Researcher: The target is hydroxymethylglutaryl-CoA reductase from a Gemmatimonadota bacterium, possibly just one domain of it.

Target sequence: MEIDLALTADAATIDAAGKLNLLGVFDQISAARFPARHGRLTLVLRFTGGVADAGTHELTIKLMTPSGAELVAIRGELNVSPGRGSIQTGIRVPHVINMDGLVFQEAGVHTFEILVNDRHQATLPLTIAQQGPVS

Starting nanobody, numbered sequentially along the chain: QVQLQESGGGLVQAGGSLRLSCAASRSIDGFLAVNWYRQPPGMQRELVATIRRSGSINYADSVKGRFTISRDRARNTVYLQMNSLKPEDTGVYYCNAVAPLGNTGFTIEYWGQGTQVTVSS

Computed backbone of the complex, before any changes:
Amino acid sequence: MEIDLALTADAATIDAAGKLNLLGVFDQISAARFPARHGRLTLVLRFTGGVADAGTHELTIKLMTPSGAELVAIRGELNVSPGRGSIQTGIRVPHVINMDGLVFQEAGVHTFEILVNDRHQATLPLTIAQQGPVS
Amino acid sequence: QVQLQESGGGLVQAGGSLRLSCAASRSIDGFLAVNWYRQPPGMQRELVATIRRSGSINYADSVKGRFTISRDRARNTVYLQMNSLKPEDTGVYYCNAVAPLGNTGFTIEYWGQGTQVTVSS
């Protein structure tokens, strides 16, 4: 099972028809001072596969600092069912993860490392930029 | 969001004692578990002790009978009392808290910055 979409945004929804809505896609957060608290960070993933990939998968998402420390890790089960379209196009499942109040300890490129069944599937960079001083 | 701050590390002679503290920025009653890990020099991080929300406690075999994990809900703090310290207990000790991620069925783990423990022979 693979990932064909990985991004961060201000918000995301999946409507009743299964459509993914994204608001405020970004790849950088600016902060004047550290530690820096960010209100809401929405991680959006879309998993793809064939009908044989239906079932339960272990999902691990690690947010790594530029210095190599693990800031947070998110773990859980992803339950994948074939939809009506999955017979012809395979499985395509969006997943939205909201993280509130993340605290960044340093500027630099952080990475989301995404593992499915303990195998690495994607790396998503997120730059934490130090804003110049404000008085 | 949760910040964890470890304290109580230092240099101690073999046979000595230290008490580590992990202060949480929010109520520890919301955690499913609080863990102590350690990272010896040049080695991977290893689990030392766990206290679960239920009060259930586990220890690594290498520390059983010498280390005691406990909590103080009023201070939002988890302790690791380390007695009969050995040089092999040397390393950076990390606090780790496991919490539910909203109502998603997923969990989120938080890490402290670590506190150095050095046991001299």
């Amino acid at each position: 099972m693979e990932i064909d979409l990985a991004l961060t945004a201000d918000a995301a929804t999946i409507d009743a028809a299964g459509k993914l809505n994204l608001l405020g896609v970004f790849d950088q957060i600016s902060a004047a001072r550290f530690p820096a608290r960010h209100g809401r960070l929405t991680l959006v993933l879309r998993f793809t596969g064939g009908v044989a990939d239906a079932g339960t998968h272990e999902l691990t998402i690690k947010l790594m600092t530029p210095s190599g420390a693990e800031l947070v890790a998110i773990r859980g089960e992803l339950n994948v069912s074939p939809g009506r379209g999955s017979i012809q196009t395979g499985i395509r499942v969006p997943h939205v993860i909201n993280m509130d109040g993340l605290v960044f300890q340093e500027a630099g490129v952080h990475t989301f490392e995404i593992l499915v069944n303990d195998r690495h599937q994607a790396t998503l960079p997120l730059t934490i930029a130090q804003q110049g001083p404000v008085s | 969001q949760v910040q964890l701050q470890e304290s109580g590390g230092g240099l101690v002679q073999a046979g000595g004692s230290l008490r580590l503290s992990c202060a949480a920025s929010r109520s520890i009653d919301g955690f499913l578990a609080v863990n102590w890990y350690r990272q010896p020099p040049g080695m991977q991080r290893e689990l030392v002790a766990t206290i679960r929300r239920s009060g259930s406690i586990n220890y690594a075999d290498s520390v059983k009978g010498r280390f005691t994990i406990s909590r103080d809900r009023a201070r939002n703090t988890v302790y690791l009392q380390m007695n009969s310290l050995k040089p092999e207990d040397t390393g950076v000790y990390y606090c780790n808290a496991v919490a539910p991620l909203g109502n998603t069925g997923f969990t989120i783990e938080y890490w402290g910055q670590g506190t150095q423990v050095t046991v001299s022979s």

Modeller: All structures and binding effects here are computed rather than measured, so they may be mistaken.

Researcher: What does F106H do? In the binder's CDR3 loop, F106 rests against the target's L59, I74, R75, G76, E77 and H95.

Modeller: The mutant is predicted to bind worse, and it has no reliable placement on the target. Histidine is smaller and more polar, so it probably covers this partly hydrophobic patch less well.

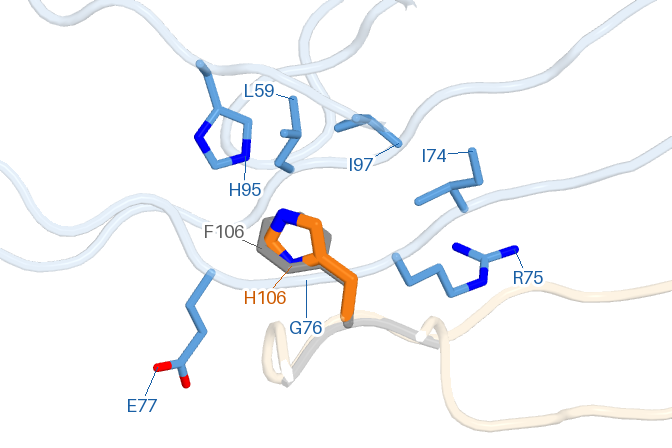
F106H, with the old side chain gray, the new one orange, and target residues including L59, I74 and H95 blue. Each close-up shows one of several predicted models, with close polar atoms joined by dashes; only those that persist from model to model count as bonds in the text.

Researcher: What about T107Y with I108F, also in CDR3? T107 makes a backbone-to-backbone hydrogen bond with target R75, and I108 touches target V72 and I74.

Modeller: Predicted affinity is about the same, so the starting design remains the incumbent. Those contacts persist, and Y107 also leans on R75. Elsewhere, binder Q1 loses target G101 but bonds to the backbone of V103, while binder W111 loses its hydrogen bond to target E70. Gains and losses may cancel.

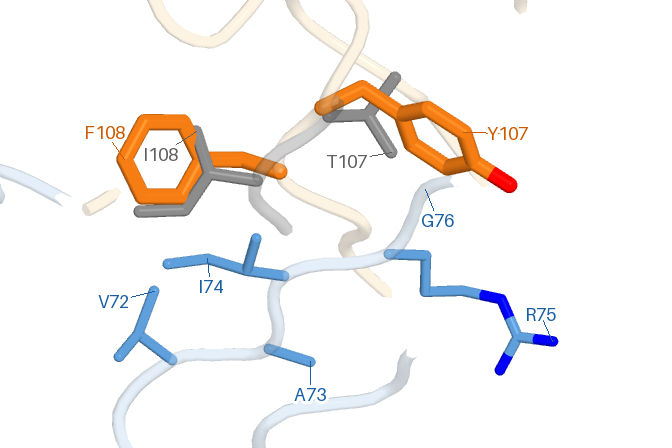
T107Y and I108F beside the target stretch from V72 to G76.

Researcher: And T107A, at the residue whose backbone pairs with target R75?

Modeller: Computed binding goes down. The backbone bond survives, so the contacts don't explain the loss. Threonine branches at its first side-chain carbon and favors an extended backbone, which may help it lie along a target strand.

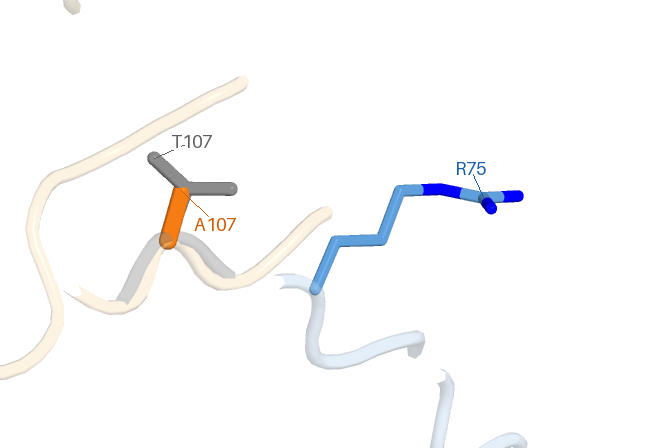
T107A next to target R75.

Researcher: How does F106L fare, replacing the ring that spans target L59, I74 and H95?

Modeller: It is inferior by the score, and its position on the target is uncertain. Leucine is hydrophobic, but that alone seems insufficient. Taken with the histidine result, this suggests the patch prefers a broad aromatic ring.

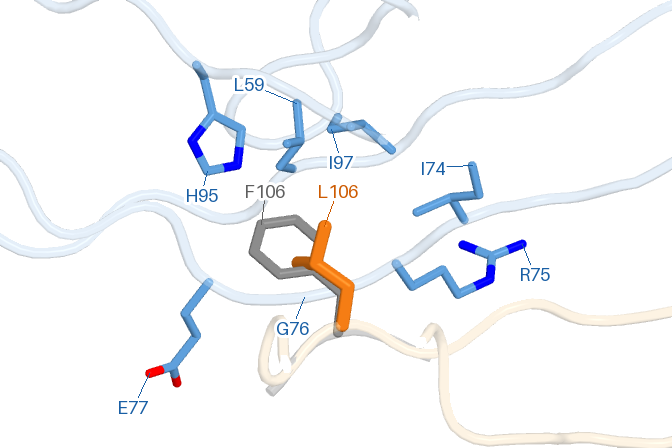
F106L among target residues including L59, I74, H95 and I97.

Researcher: Binder L101, in CDR3, contacts target I74. What happens with L101Y?

Modeller: Predicted affinity decreases sharply, and no dependable binding arrangement emerges. Tyrosine's long, rigid side chain may not fit where leucine meets I74, or it may disturb the shape of the loop.

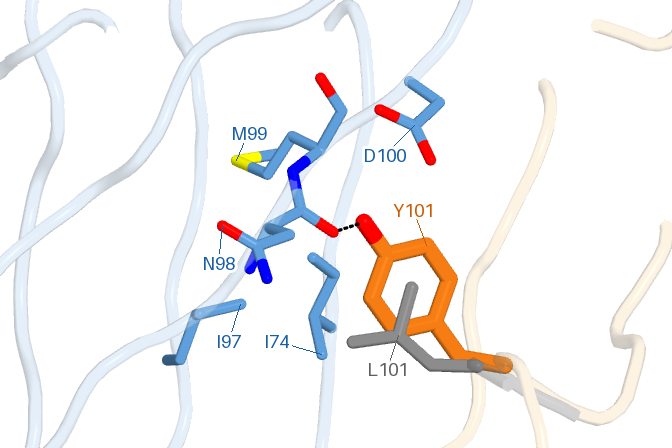
L101Y near target I74 and the stretch from I97 to D100.

Researcher: Take E109P with Y110Q in CDR3. E109 pairs its backbone with target A73 and forms a salt bridge with R75, while lying near the like-charged E70. Y110 touches target V72.

Modeller: The pair is computed to be strongly unfavorable, with no trustworthy docking. Proline has no backbone NH and restricts the chain, so it could disrupt pairing with A73. The effects of the two substitutions can't be separated, though.

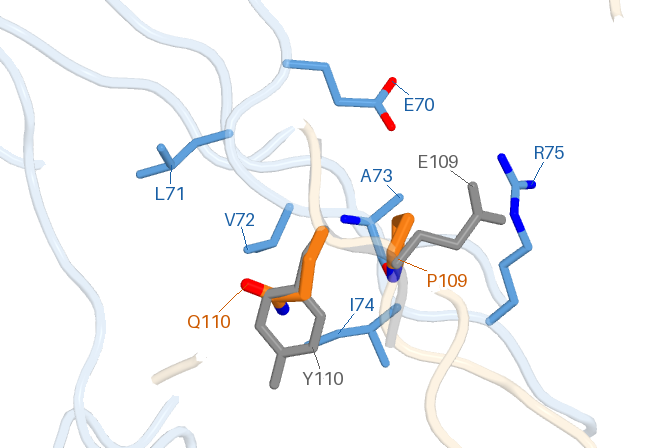
E109P and Y110Q, laid onto the earlier design's pose, with target E70 through R75.

Researcher: What of I108E, where the binder's isoleucine lies against target V72 and I74?

Modeller: This mutant is predicted to bind far worse and cannot be placed with confidence. Burying a carboxylate against hydrophobic side chains would cost it water without supplying a charged partner. That reading fits phenylalanine being tolerated here alongside T107Y.

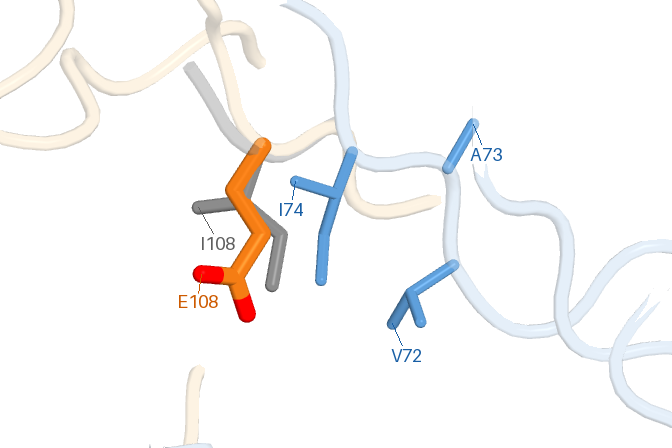
I108E, laid onto the earlier design's pose, by target V72, A73 and I74.

Researcher: How about L101V, at the binder's leucine contact with target I74?

Modeller: Computed binding goes down steeply, and the geometry of the complex is again in doubt. Valine may be too short to reach I74. Since the larger tyrosine also fares badly, leucine's particular length and shape seem to matter.

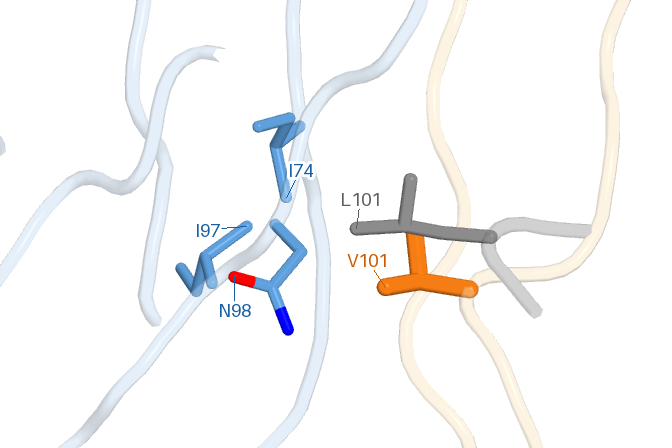
L101V near target I74, I97 and N98.

Researcher: In the binder's CDR2, R53 has no lasting contact with the target. What does R53S do?

Modeller: It is about level by the score, and the incumbent stays. Serine makes no steady contact either, so this position probably contributes little to the interface.

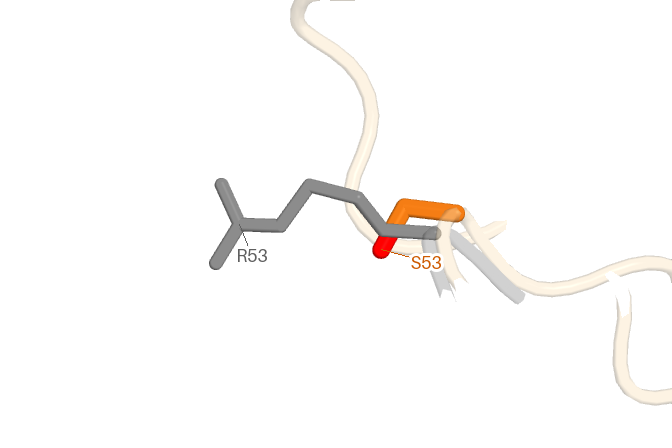
R53S, with no target residue close enough to be drawn.

Researcher: And T107Y by itself, replacing the threonine backbone-bonded to target R75?

Modeller: Predicted affinity decreases. The backbone bond remains, the ring touches R75, and binder E109 no longer sits close to target E70, so the contacts offer no clear reason. As with alanine, losing threonine's shape may matter. Comparison with the earlier double mutant hints that I108F offsets this loss.

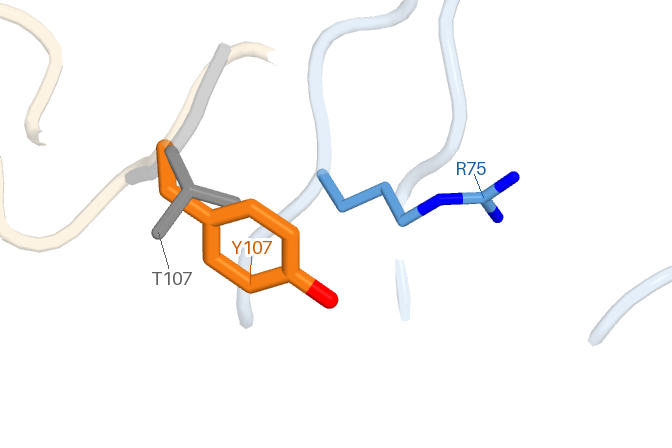
T107Y alongside target R75.

Researcher: What about E109S? The binder's glutamate has its backbone bond to target A73, its salt bridge to R75 and its proximity to E70.

Modeller: The mutant is predicted to bind better and becomes the incumbent. Serine keeps the backbone pairing and adds a hydrogen bond to the backbone of A73. The salt bridge is gone, but so is the like-charge pairing with E70. A small, neutral hydrogen-bonding group appears to suit this spot between opposite charges.

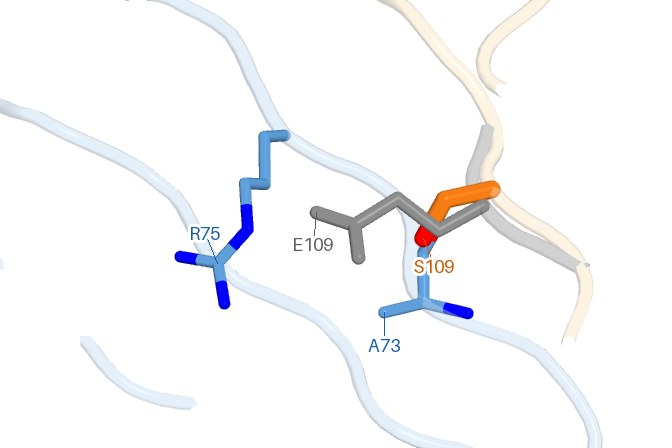
E109S with target A73 and R75.

Researcher: On that background, consider L101K with T107I. L101 meets target I74, and T107 pairs with the backbone of target R75.

Modeller: Together they are far inferior by the score, and no convincing complex forms. Lysine would bring a charge to a hydrophobic contact, and position 101 has already proved sensitive. Isoleucine's share of the loss is unknown.

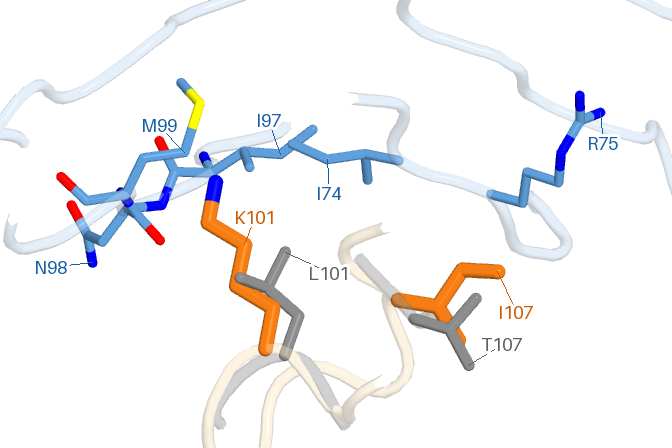
L101K and T107I, laid onto the earlier design's pose, near target I74, R75 and I97 through M99.

Researcher: What do F31L and F106Y do together? F31, in CDR1, has no steady target contact, while F106 covers target L59, I74 through E77, and H95.

Modeller: Predicted affinity increases, and both join E109S in the incumbent. Y106 keeps the ring's contacts, reaches target I97, and hydrogen-bonds to H95 and the backbone of E77. Binder Q1 also picks up contacts at target L102 and V103. L31 still makes no steady contact. A broad ring with a polar tip is a plausible explanation, but neither substitution is tested alone.

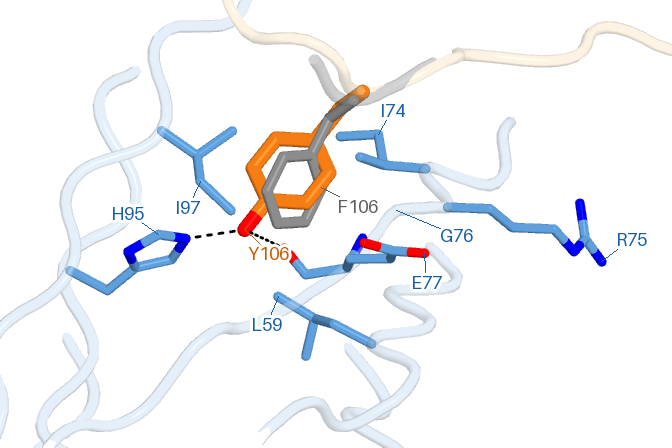
F106Y among target residues including L59, E77, H95 and I97.

Researcher: Then what about L101V with Y106V? L101 touches target I74, and Y106 has the contacts and hydrogen bonds you just described.

Modeller: Computed binding goes down a long way. The nanobody docks differently, with its V101 against target V93 and H95 and its V106 against target V80. Shortening both side chains probably removes support for the original arrangement, although L101V alone already brings a large predicted loss.

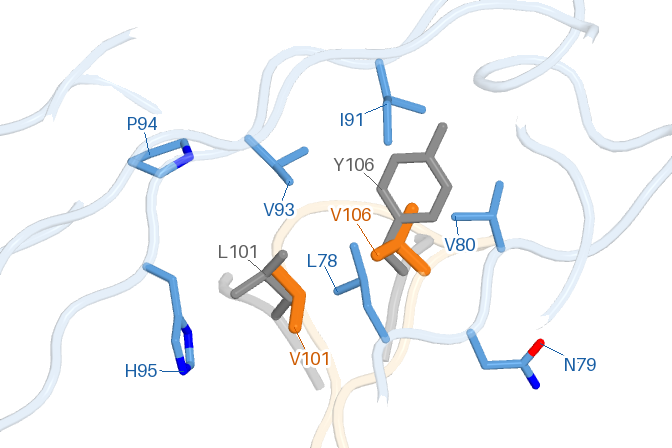
L101V and Y106V, with the old binder laid onto the new pose, near target residues including V80, V93 and H95.

Researcher: How does T107I with S109G turn out? T107 pairs with target R75. In the incumbent, S109 pairs with target A73 and also hydrogen-bonds to R75.

Modeller: The combination is computed to be highly unfavorable. Both backbone pairings persist and I107 touches R75, but glycine loses serine's bond to R75 and may loosen the strand. Isoleucine branches like threonine yet lacks its hydroxyl, which could also matter. Neither substitution can be singled out.

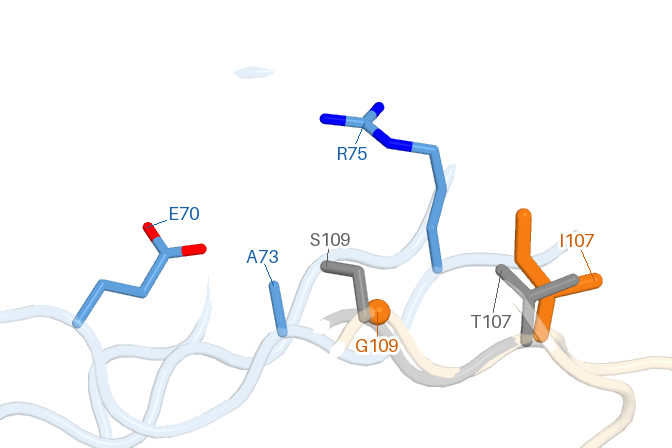
T107I and S109G with target E70, A73 and R75.

Researcher: And Y110N, where the binder's tyrosine rests on target V72?

Modeller: It is superior by the score and is carried forward. N110 only grazes target L71 and V72. Binder Q1 now touches V72, and binder Q3 hydrogen-bonds to target Q105. Removing the bulky ring may let the nanobody's N-terminus settle closer. Glutamine here is seen only with E109P, so it says little about this idea.

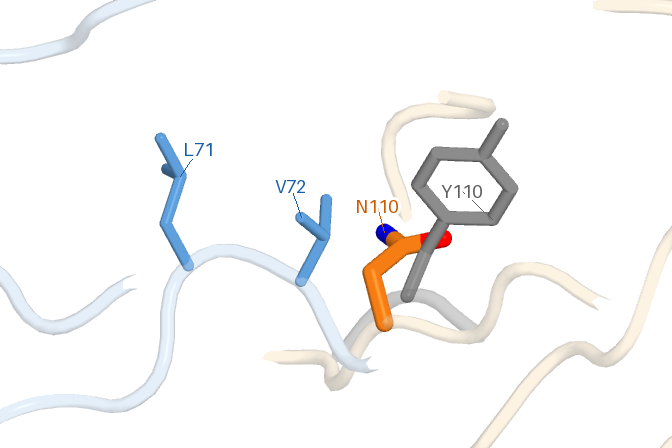
Y110N beside target L71 and V72.

Researcher: Which design comes out best overall?

Modeller: The one carrying F31L, F106Y, E109S and Y110N. It is predicted to bind far better than the start, with a confidently modelled interface.

Its sequence: QVQLQESGGGLVQAGGSLRLSCAASRSIDGLLAVNWYRQPPGMQRELVATIRRSGSINYADSVKGRFTISRDRARNTVYLQMNSLKPEDTGVYYCNAVAPLGNTGYTISNWGQGTQVTVSS

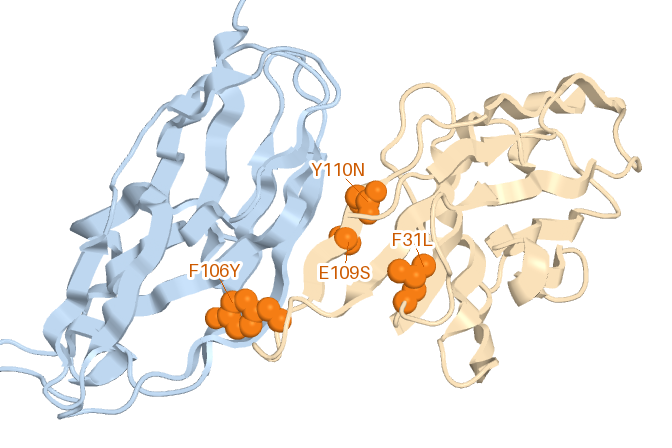
The whole final complex, with the target pale blue, the binder pale orange, and side chains that differ from the start as orange spheres.

Researcher: So what does this target want from a binder?

Modeller: The predictions favor a CDR3 that lies along the target strand, with binder positions 107 and 109 pairing with the backbones of R75 and A73. They favor threonine at 107 and a small, neutral hydrogen-bonding serine at 109.

Around that pairing, they favor leucine at binder position 101 against target I74, and a hydrophobic side chain at 108 against V72 and I74. Position 106 suits a broad aromatic ring, with tyrosine able to bond to target E77 and H95. At 110, asparagine is preferred to tyrosine. The binder's framework adds Q1 at target V72 and V103, Q3 at Q105, and W111 at E70.

The predictions argue against resizing L101, shrinking the ring at 106, or putting charge against the hydrophobic patch. Proline or glycine at 109 also looks risky, though each appears only with another substitution. An extra contact with R75 from position 107 is not enough to raise predicted affinity.